Antibody recognition of a uroporphyrin-III C-methyltransferase

The target is a protein from Methanobacteriaceae annotated as uroporphyrin-III C-methyltransferase, and the sequence may represent one domain of it.

Target sequence: MIRIKKAYQSPAQKDGYRIMVDRVWPRGVSKQRLKMDAWLKDVAPSHDLRRWLTQNSQKWEEFKIKYKEELKDKTEFLNQILELEREKETVTLVYTSGNTEHNSAIVLKEVLDELKS

The site is a mostly helical surface where charged and amide side chains lie among hydrophobic ones. The binder is an antibody Fv, with VH and VL each numbered sequentially.

Starting design: VH: DVQLQESGPSLVKPSQTLSLTCSVTGDSITIAFWSWIRKFPGNRLEYMGFVYNNGVAKYNPSLKSRISITRDTSKNQYYLDLNSVTTEDTATYYCANGGGRYWGQGTLVTVSA VL: DIVLTQSPATLSVTPGNSVSLSCRASQSVYKLLHWYQQKSHESPRLLIKYASTLVSGIPSRFSGSGSGTDFTLSINSVETEDFGMYFCQQFYGGVSTFGGGTKLEIK

Backbone model:
Amino acid sequence: MIRIKKAYQSPAQKDGYRIMVDRVWPRGVSKQRLKMDAWLKDVAPSHDLRRWLTQNSQKWEEFKIKYKEELKDKTEFLNQILELEREKETVTLVYTSGNTEHNSAIVLKEVLDELKS
Amino acid sequence: DVQLQESGPSLVKPSQTLSLTCSVTGDSITIAFWSWIRKFPGNRLEYMGFVYNNGVAKYNPSLKSRISITRDTSKNQYYLDLNSVTTEDTATYYCANGGGRYWGQGTLVTVSA
Amino acid sequence: DIVLTQSPATLSVTPGNSVSLSCRASQSVYKLLHWYQQKSHESPRLLIKYASTLVSGIPSRFSGSGSGTDFTLSINSVETEDFGMYFCQQFYGGVSTFGGGTKLEIK
């Protein structure tokens, strides 16, 4: 099972293996409080794409297309997340964005779920 | 521009430990996971195991306790140790990144008395 | 253990003709199947990832299809540079496994 969770929410046992999938550390959160088991910052959107989204914040569907295109070059990270899910049963993709409906972790989860459809 | 290079002995005696090094340039071995694969005579490929970016390794059950994959992040190298080798361990050994896009050139290791 | 069975073991083809190579998994691997080419004295080359995604820099005459247990690699209009070994690989169940390979040869 692949879950997503905001970095500022308290960790829970049901989160399973916690993977930080954003490039930027969440402000004011200690390593101990974050309780991440891995940080895959290179699976996150590129710096250019993150900047693009800042300038084009209402173009969610275009962002999804662009990020999915970047993920075509991220096979080793997709493989790692899927193997961890199989081994640990549950992985939680931890993200730092304030937008709970339109963030990169949602797109990453969509891609991973499609590979298992 | 990622490059991988295997190094180690080309000849190992039965019952000894086969030890190989993979040197990685153009990427950090702490970023994803890194694999060892071998090709036997007759073109059969076997995935031997991998090491995660945190140093935890996973192994092919067929190799049981004979295999160890370790790393030295300061040298950007990871290693294969295969204990108690027999002539059946004669193969070309490859290191590769976890996505399978980048492979070393391979090194032939012969196990012979 | 997930066993990948590739067929045929050897495929003889005249350049310009199209071919299909089969890989069958002993249990579902979803879309977590990859295809490699290996020519003599070379390292494996990733062609297709996740059953159908063409790797950047691989010619468009290569394509992949399938999910679950049955997978196909297709080569439209085989070129002389395409001869060699082809392997499927699953990366779903435990440590990965490879198929036994298909040798693509001239004629």

At the outset, VH lies against target E76, F77 and Q80, while VL covers target T75, L78, L82, L115 and K116. Both chains meet target N79. All structures and binding changes here are computed predictions, not measurements. Each variant is compared with its parent, the best design so far.

1. VH A32F and VH Y52V are made together. In the parent, A32 in CDR-H1 rests against target E76 and F77, while Y52 in CDR-H2 contacts target Q80 and L84 and hydrogen-bonds to E87. The variant ranks far lower and is dropped. It cannot be placed reliably on the target, so its contacts are unknown. Phenylalanine may crowd the helix, or valine may lack the reach of tyrosine, but the effects cannot be separated.

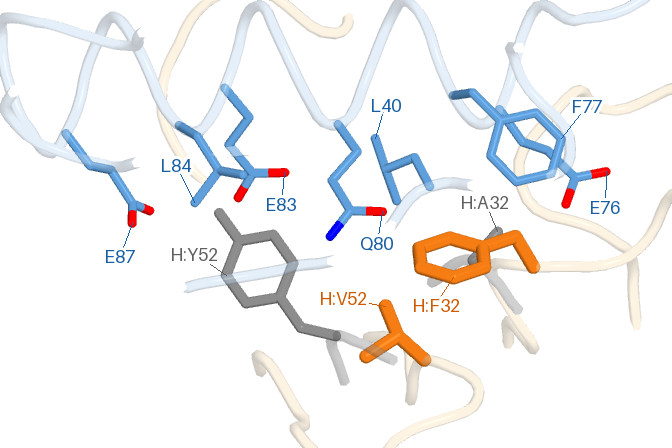
VH A32F and Y52V near target E76, F77, Q80, L84 and E87, with old side chains gray, new ones orange and target residues blue. Only one of the repeated predictions is pictured each time, with dashes for its possible hydrogen bonds; the text goes by what most predictions agree on, which may be fewer bonds.

2. VH N53Y replaces a CDR-H2 asparagine that hydrogen-bonds to target Q80. The modelled interaction gets stronger, and this variant becomes the parent. The tyrosine lies against target A38 and Q80 and forms hydrogen bonds with target Y17 and the D37 backbone, although VH I31 loses contact with target D42. The gain probably comes from a longer side chain that bridges from the helix to a neighboring part of the target.

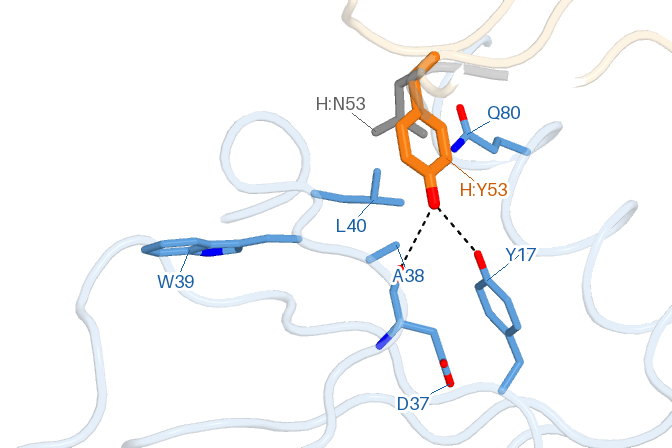
VH N53Y with target Y17, D37, A38 and Q80.

3. VH A32R puts a long, positive side chain where alanine touches target E76 and F77. The mutation is expected to hurt badly and is not kept. Arginine forms a salt bridge with target E76, but its neighbors shift: VH I31 leaves target F77, and VH F33 moves from target N79 toward E76 and F77. The rearrangement may cost more than the charge pair returns in this parent.

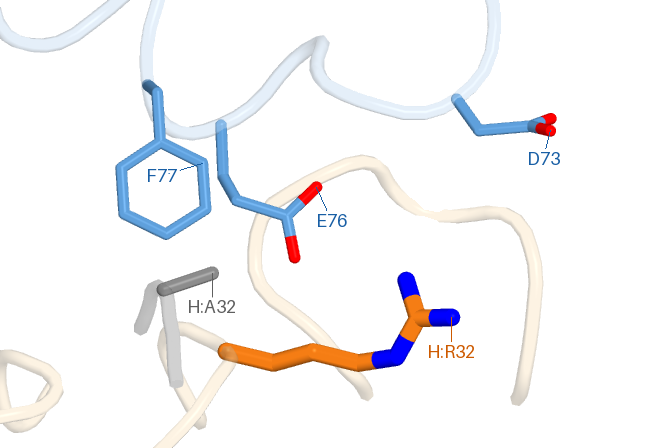
VH A32R near target D73, E76 and F77, with the parent superimposed on the variant's pose.

4. VH Y52S is paired with VH N97L. The tyrosine sits against target Q80 and L84, and N97 in CDR-H3 only grazes target E76. The modelled interaction becomes much weaker, so the parent stays. No dependable binding geometry emerges. Losing the ring's surface is one plausible cause, and placing a hydrophobic leucine near a carboxylate is another.

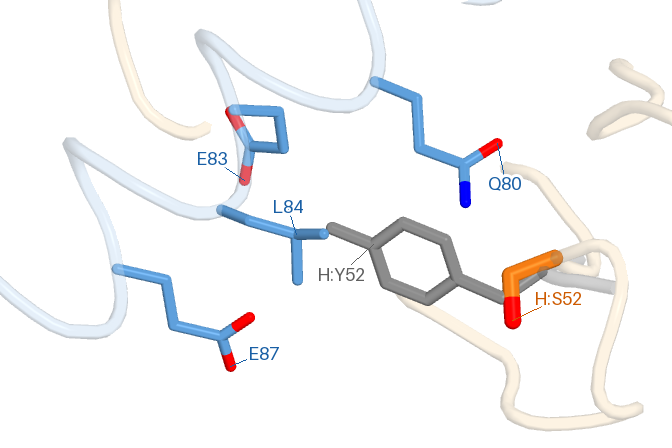
VH Y52S near target Q80, E83, L84 and E87, with the variant superimposed on the parent's pose.

5. VL Y30D changes a CDR-L1 tyrosine that lies against target K116. This variant falls far down the ranking and is set aside. Its position on the target is uncertain. Although aspartate might seem a natural partner for lysine, much of a lysine side chain is hydrocarbon. An aromatic ring can cover that surface, which a short, strongly hydrated carboxylate probably cannot.

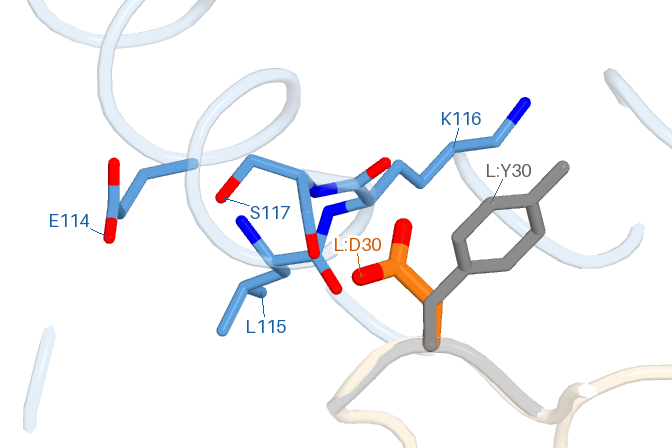
VL Y30D near target L115, K116 and S117, with the variant overlaid on the parent's pose.

6. VH G98D accompanies VL Y30P. The backbone of G98 in CDR-H3 hydrogen-bonds to target N79, and Y30 covers target K116. Together they are expected to hurt severely, and neither is retained. The prediction settles on no clear complex. Proline removes the ring and restricts the backbone, while aspartate adds bulk and charge close to the helix, so either could be responsible.

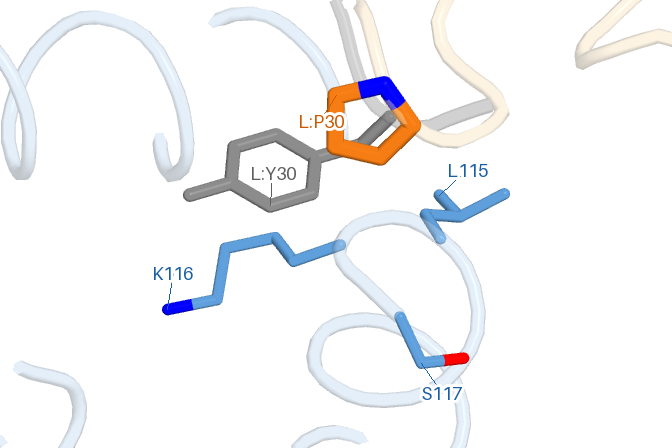
VL Y30P beside target L115, K116 and S117.

7. VH K58H is combined with VL T53S. K58 in CDR-H2 forms a salt bridge with target E87, whereas T53 in CDR-L2 has no consistent partner. The variant ranks lower and is discarded. Histidine still touches target E87 without the salt bridge, serine finds no stable contact, and the VL Y92 backbone loses its hydrogen bond to target R86. The missing charge pair is the likelier cause, though neither mutation is tested alone.

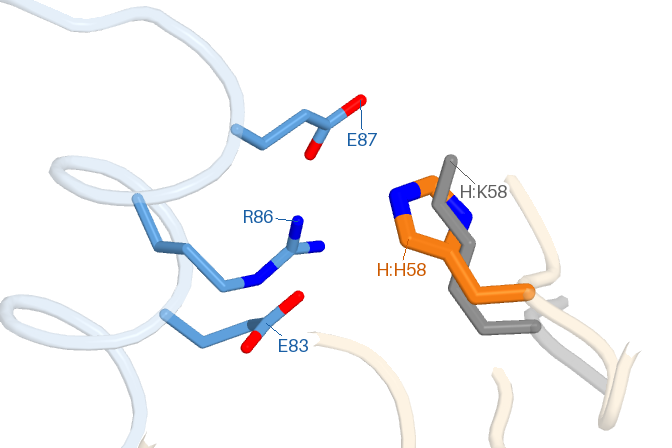
VH K58H with target E83, R86 and E87.

8. VL Y30L and VL L32F both alter CDR-L1, where Y30 meets target K116 and L32 nestles against target L82 and L115. A much weaker modelled interaction results, and the parent is unchanged. The new contacts cannot be assigned with confidence. Leucine may be a poor substitute for a flat ring, or phenylalanine may overfill the space by the target's leucines.

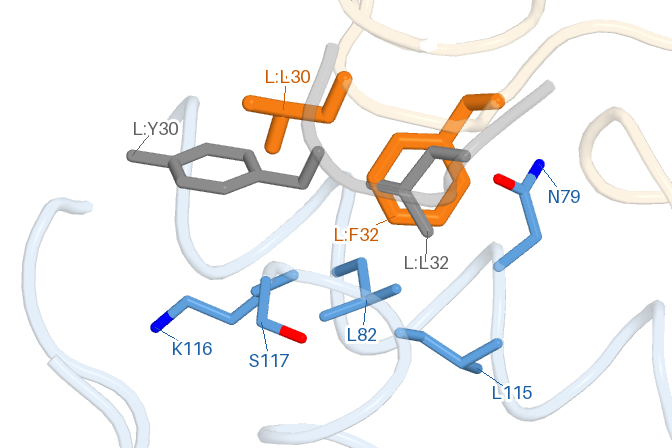
VL Y30L and L32F near target L82, L115 and K116.

9. VL G93S adds a small polar side chain in CDR-L3, where glycine just brushes target R86. It ranks far below the parent and is not carried forward. Serine makes the same marginal contact, so the contacts do not explain the result.

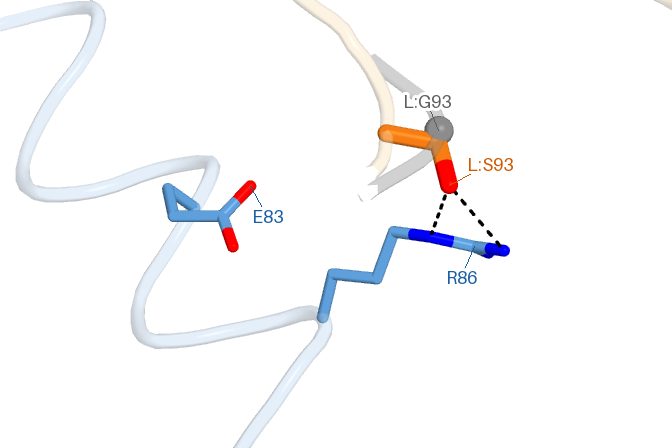
VL G93S beside target E83 and R86.

10. VH A32R is now paired with VL K49Q. A32 touches target E76 and F77, while the framework residue K49 lies against target T75 and hydrogen-bonds to both T75 and the K72 backbone. The pair is expected to help, and both mutations enter the parent. Arginine now forms a salt bridge with target D73, and glutamine keeps the bond to the target K72 backbone while releasing T75. VH F33 gains a backbone hydrogen bond to target E76, and VH I31 trades target F77 for D42. Since A32R alone ranks far lower on the same parent, its effect depends on VL position 49. Removing the lysine's charge may let arginine settle by target D73, but the effect of K49Q alone is unknown.

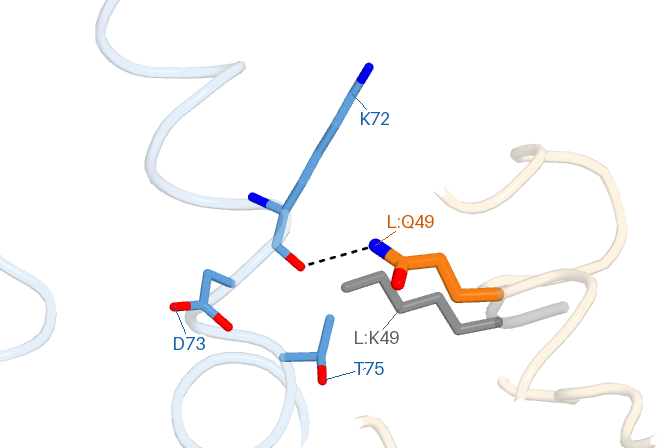
VL K49Q with target K72, D73 and T75.

11. VH F33W enlarges a CDR-H1 residue whose ring contacts target E76, F77 and Q80 and whose backbone bonds to E76. The modelled interaction weakens, and phenylalanine stays. Tryptophan touches target E76 and N79 instead, and the backbone bonds from VH positions 33 and 99 to E76 disappear. The larger ring probably disturbs the close fit around this glutamate.

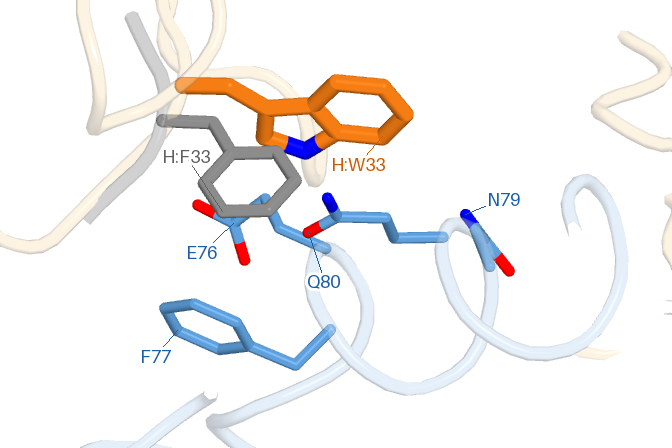
VH F33W among target E76, F77, N79 and Q80.

12. VH Y53F removes the hydroxyl from a tyrosine that, in the current parent, rests on target L40 and F77 and hydrogen-bonds to the W39 backbone. This is expected to hurt, so tyrosine is retained. Phenylalanine preserves the packing but loses the hydrogen bond, and the backbone bond from VH F33 to target E76 also goes. The hydroxyl therefore seems to anchor the ring and may help position the adjacent loop.

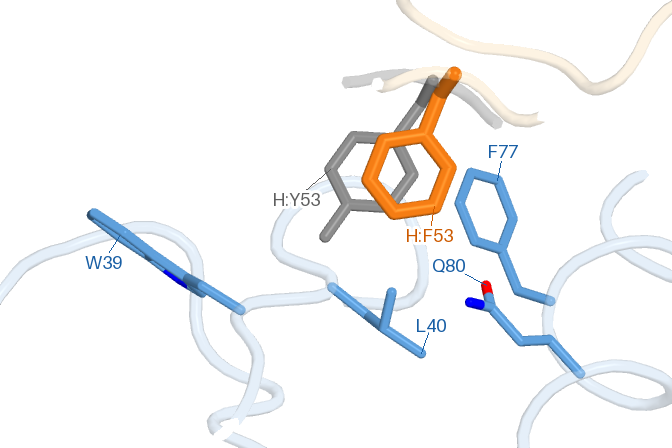
VH Y53F with target W39, L40 and F77.

13. VL G93R replaces the glycine at the fringe of target R86. The variant ranks higher and becomes the parent. The new arginine sits near target R86, a pairing of like charges that does not explain the gain. Attraction to nearby target E83 is conceivable and would be unavailable to serine, but no such salt bridge is seen. The serine was also tested on a different parent.

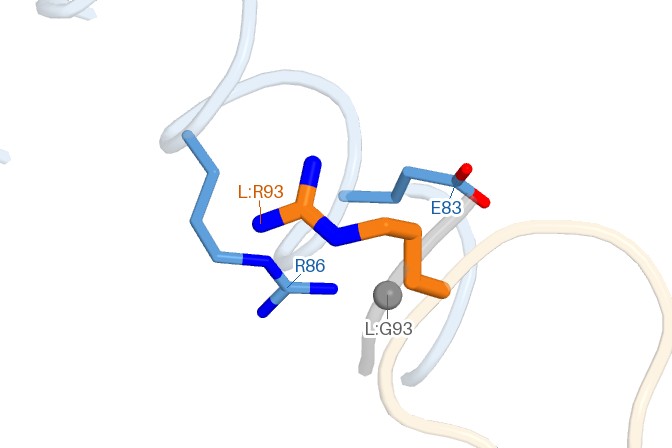
VL G93R beside target E83 and R86.

14. VL Y30G removes the side chain that covers target K116. The modelled interaction gets far weaker, and the mutation is rejected. Glycine makes no lasting contact, and hydrogen bonds are lost between VL K31 and target S117 and between the VH G98 backbone and target E76. Together with Y30D, this suggests that the tyrosine helps hold the whole Fv in position.

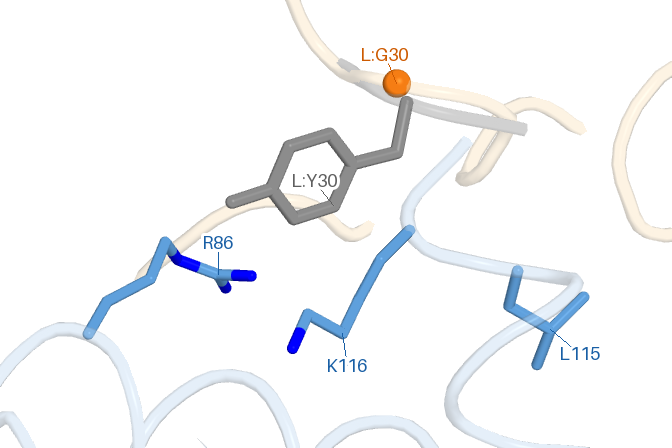
VL Y30G near target R86, L115 and K116.

15. VH Y52F is made with VL F91W. Y52 lies against target Q80, and F91 in CDR-L3 against target N79. The combination ranks lower, leaving the parent in place. Phenylalanine keeps the Q80 contact, tryptophan meets target E76 instead of N79, and VL T53 loses contact with target K72. The bulkier tryptophan may displace VL, though a cost from the missing hydroxyl cannot be excluded.

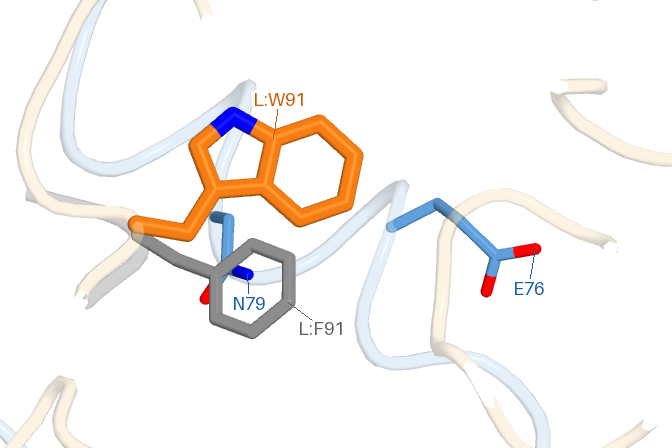
VL F91W with target E76 and N79.

The best design overall is variant 13, which carries VH A32R and N53Y with VL K49Q and G93R. It ranks far above the starting design, and its interface is predicted with confidence.

Final design: VH: DVQLQESGPSLVKPSQTLSLTCSVTGDSITIRFWSWIRKFPGNRLEYMGFVYYNGVAKYNPSLKSRISITRDTSKNQYYLDLNSVTTEDTATYYCANGGGRYWGQGTLVTVSA VL: DIVLTQSPATLSVTPGNSVSLSCRASQSVYKLLHWYQQKSHESPRLLIQYASTLVSGIPSRFSGSGSGTDFTLSINSVETEDFGMYFCQQFYRGVSTFGGGTKLEIK

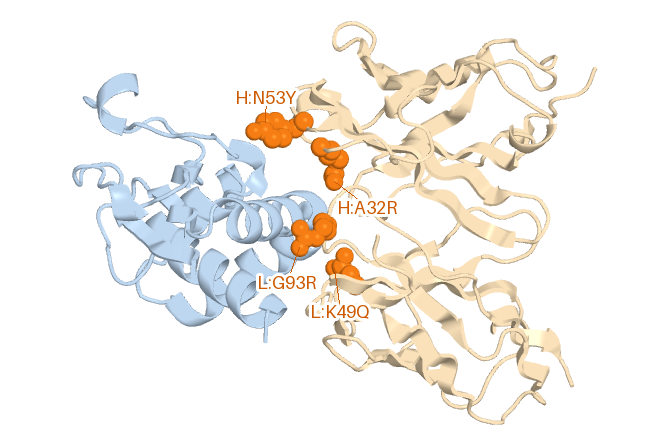
The final complex, with the target pale blue, the binder pale orange and side chains that differ from the start shown as orange spheres.

The predictions favor a binder that fits closely around target E76 and N79. VH N97 and the backbones of VH F33, G98 and G99 hydrogen-bond to E76, while VL Y50 and F91 meet N79. Tyrosines are favored on either side: VH Y53 by target L40 and F77, where the hydroxyl appears to matter, and VL Y30 against target K116. VL L32 supplies hydrophobic contact with target L82 and L115, VH Y52 covers target Q80, and VH K58 pairs with a target glutamate, E83 in the final model. The case for keeping these three rests on double mutants.

Added positive charge is favored only in context. Arginine at VH 32 is expected to help with glutamine at VL 49 and to hurt with lysine there, while arginine at VL 93 is favored for reasons that remain unclear. The predictions argue against tryptophan at VH 33, phenylalanine at VH 53, serine at VL 93, and a small or acidic residue in place of VL Y30.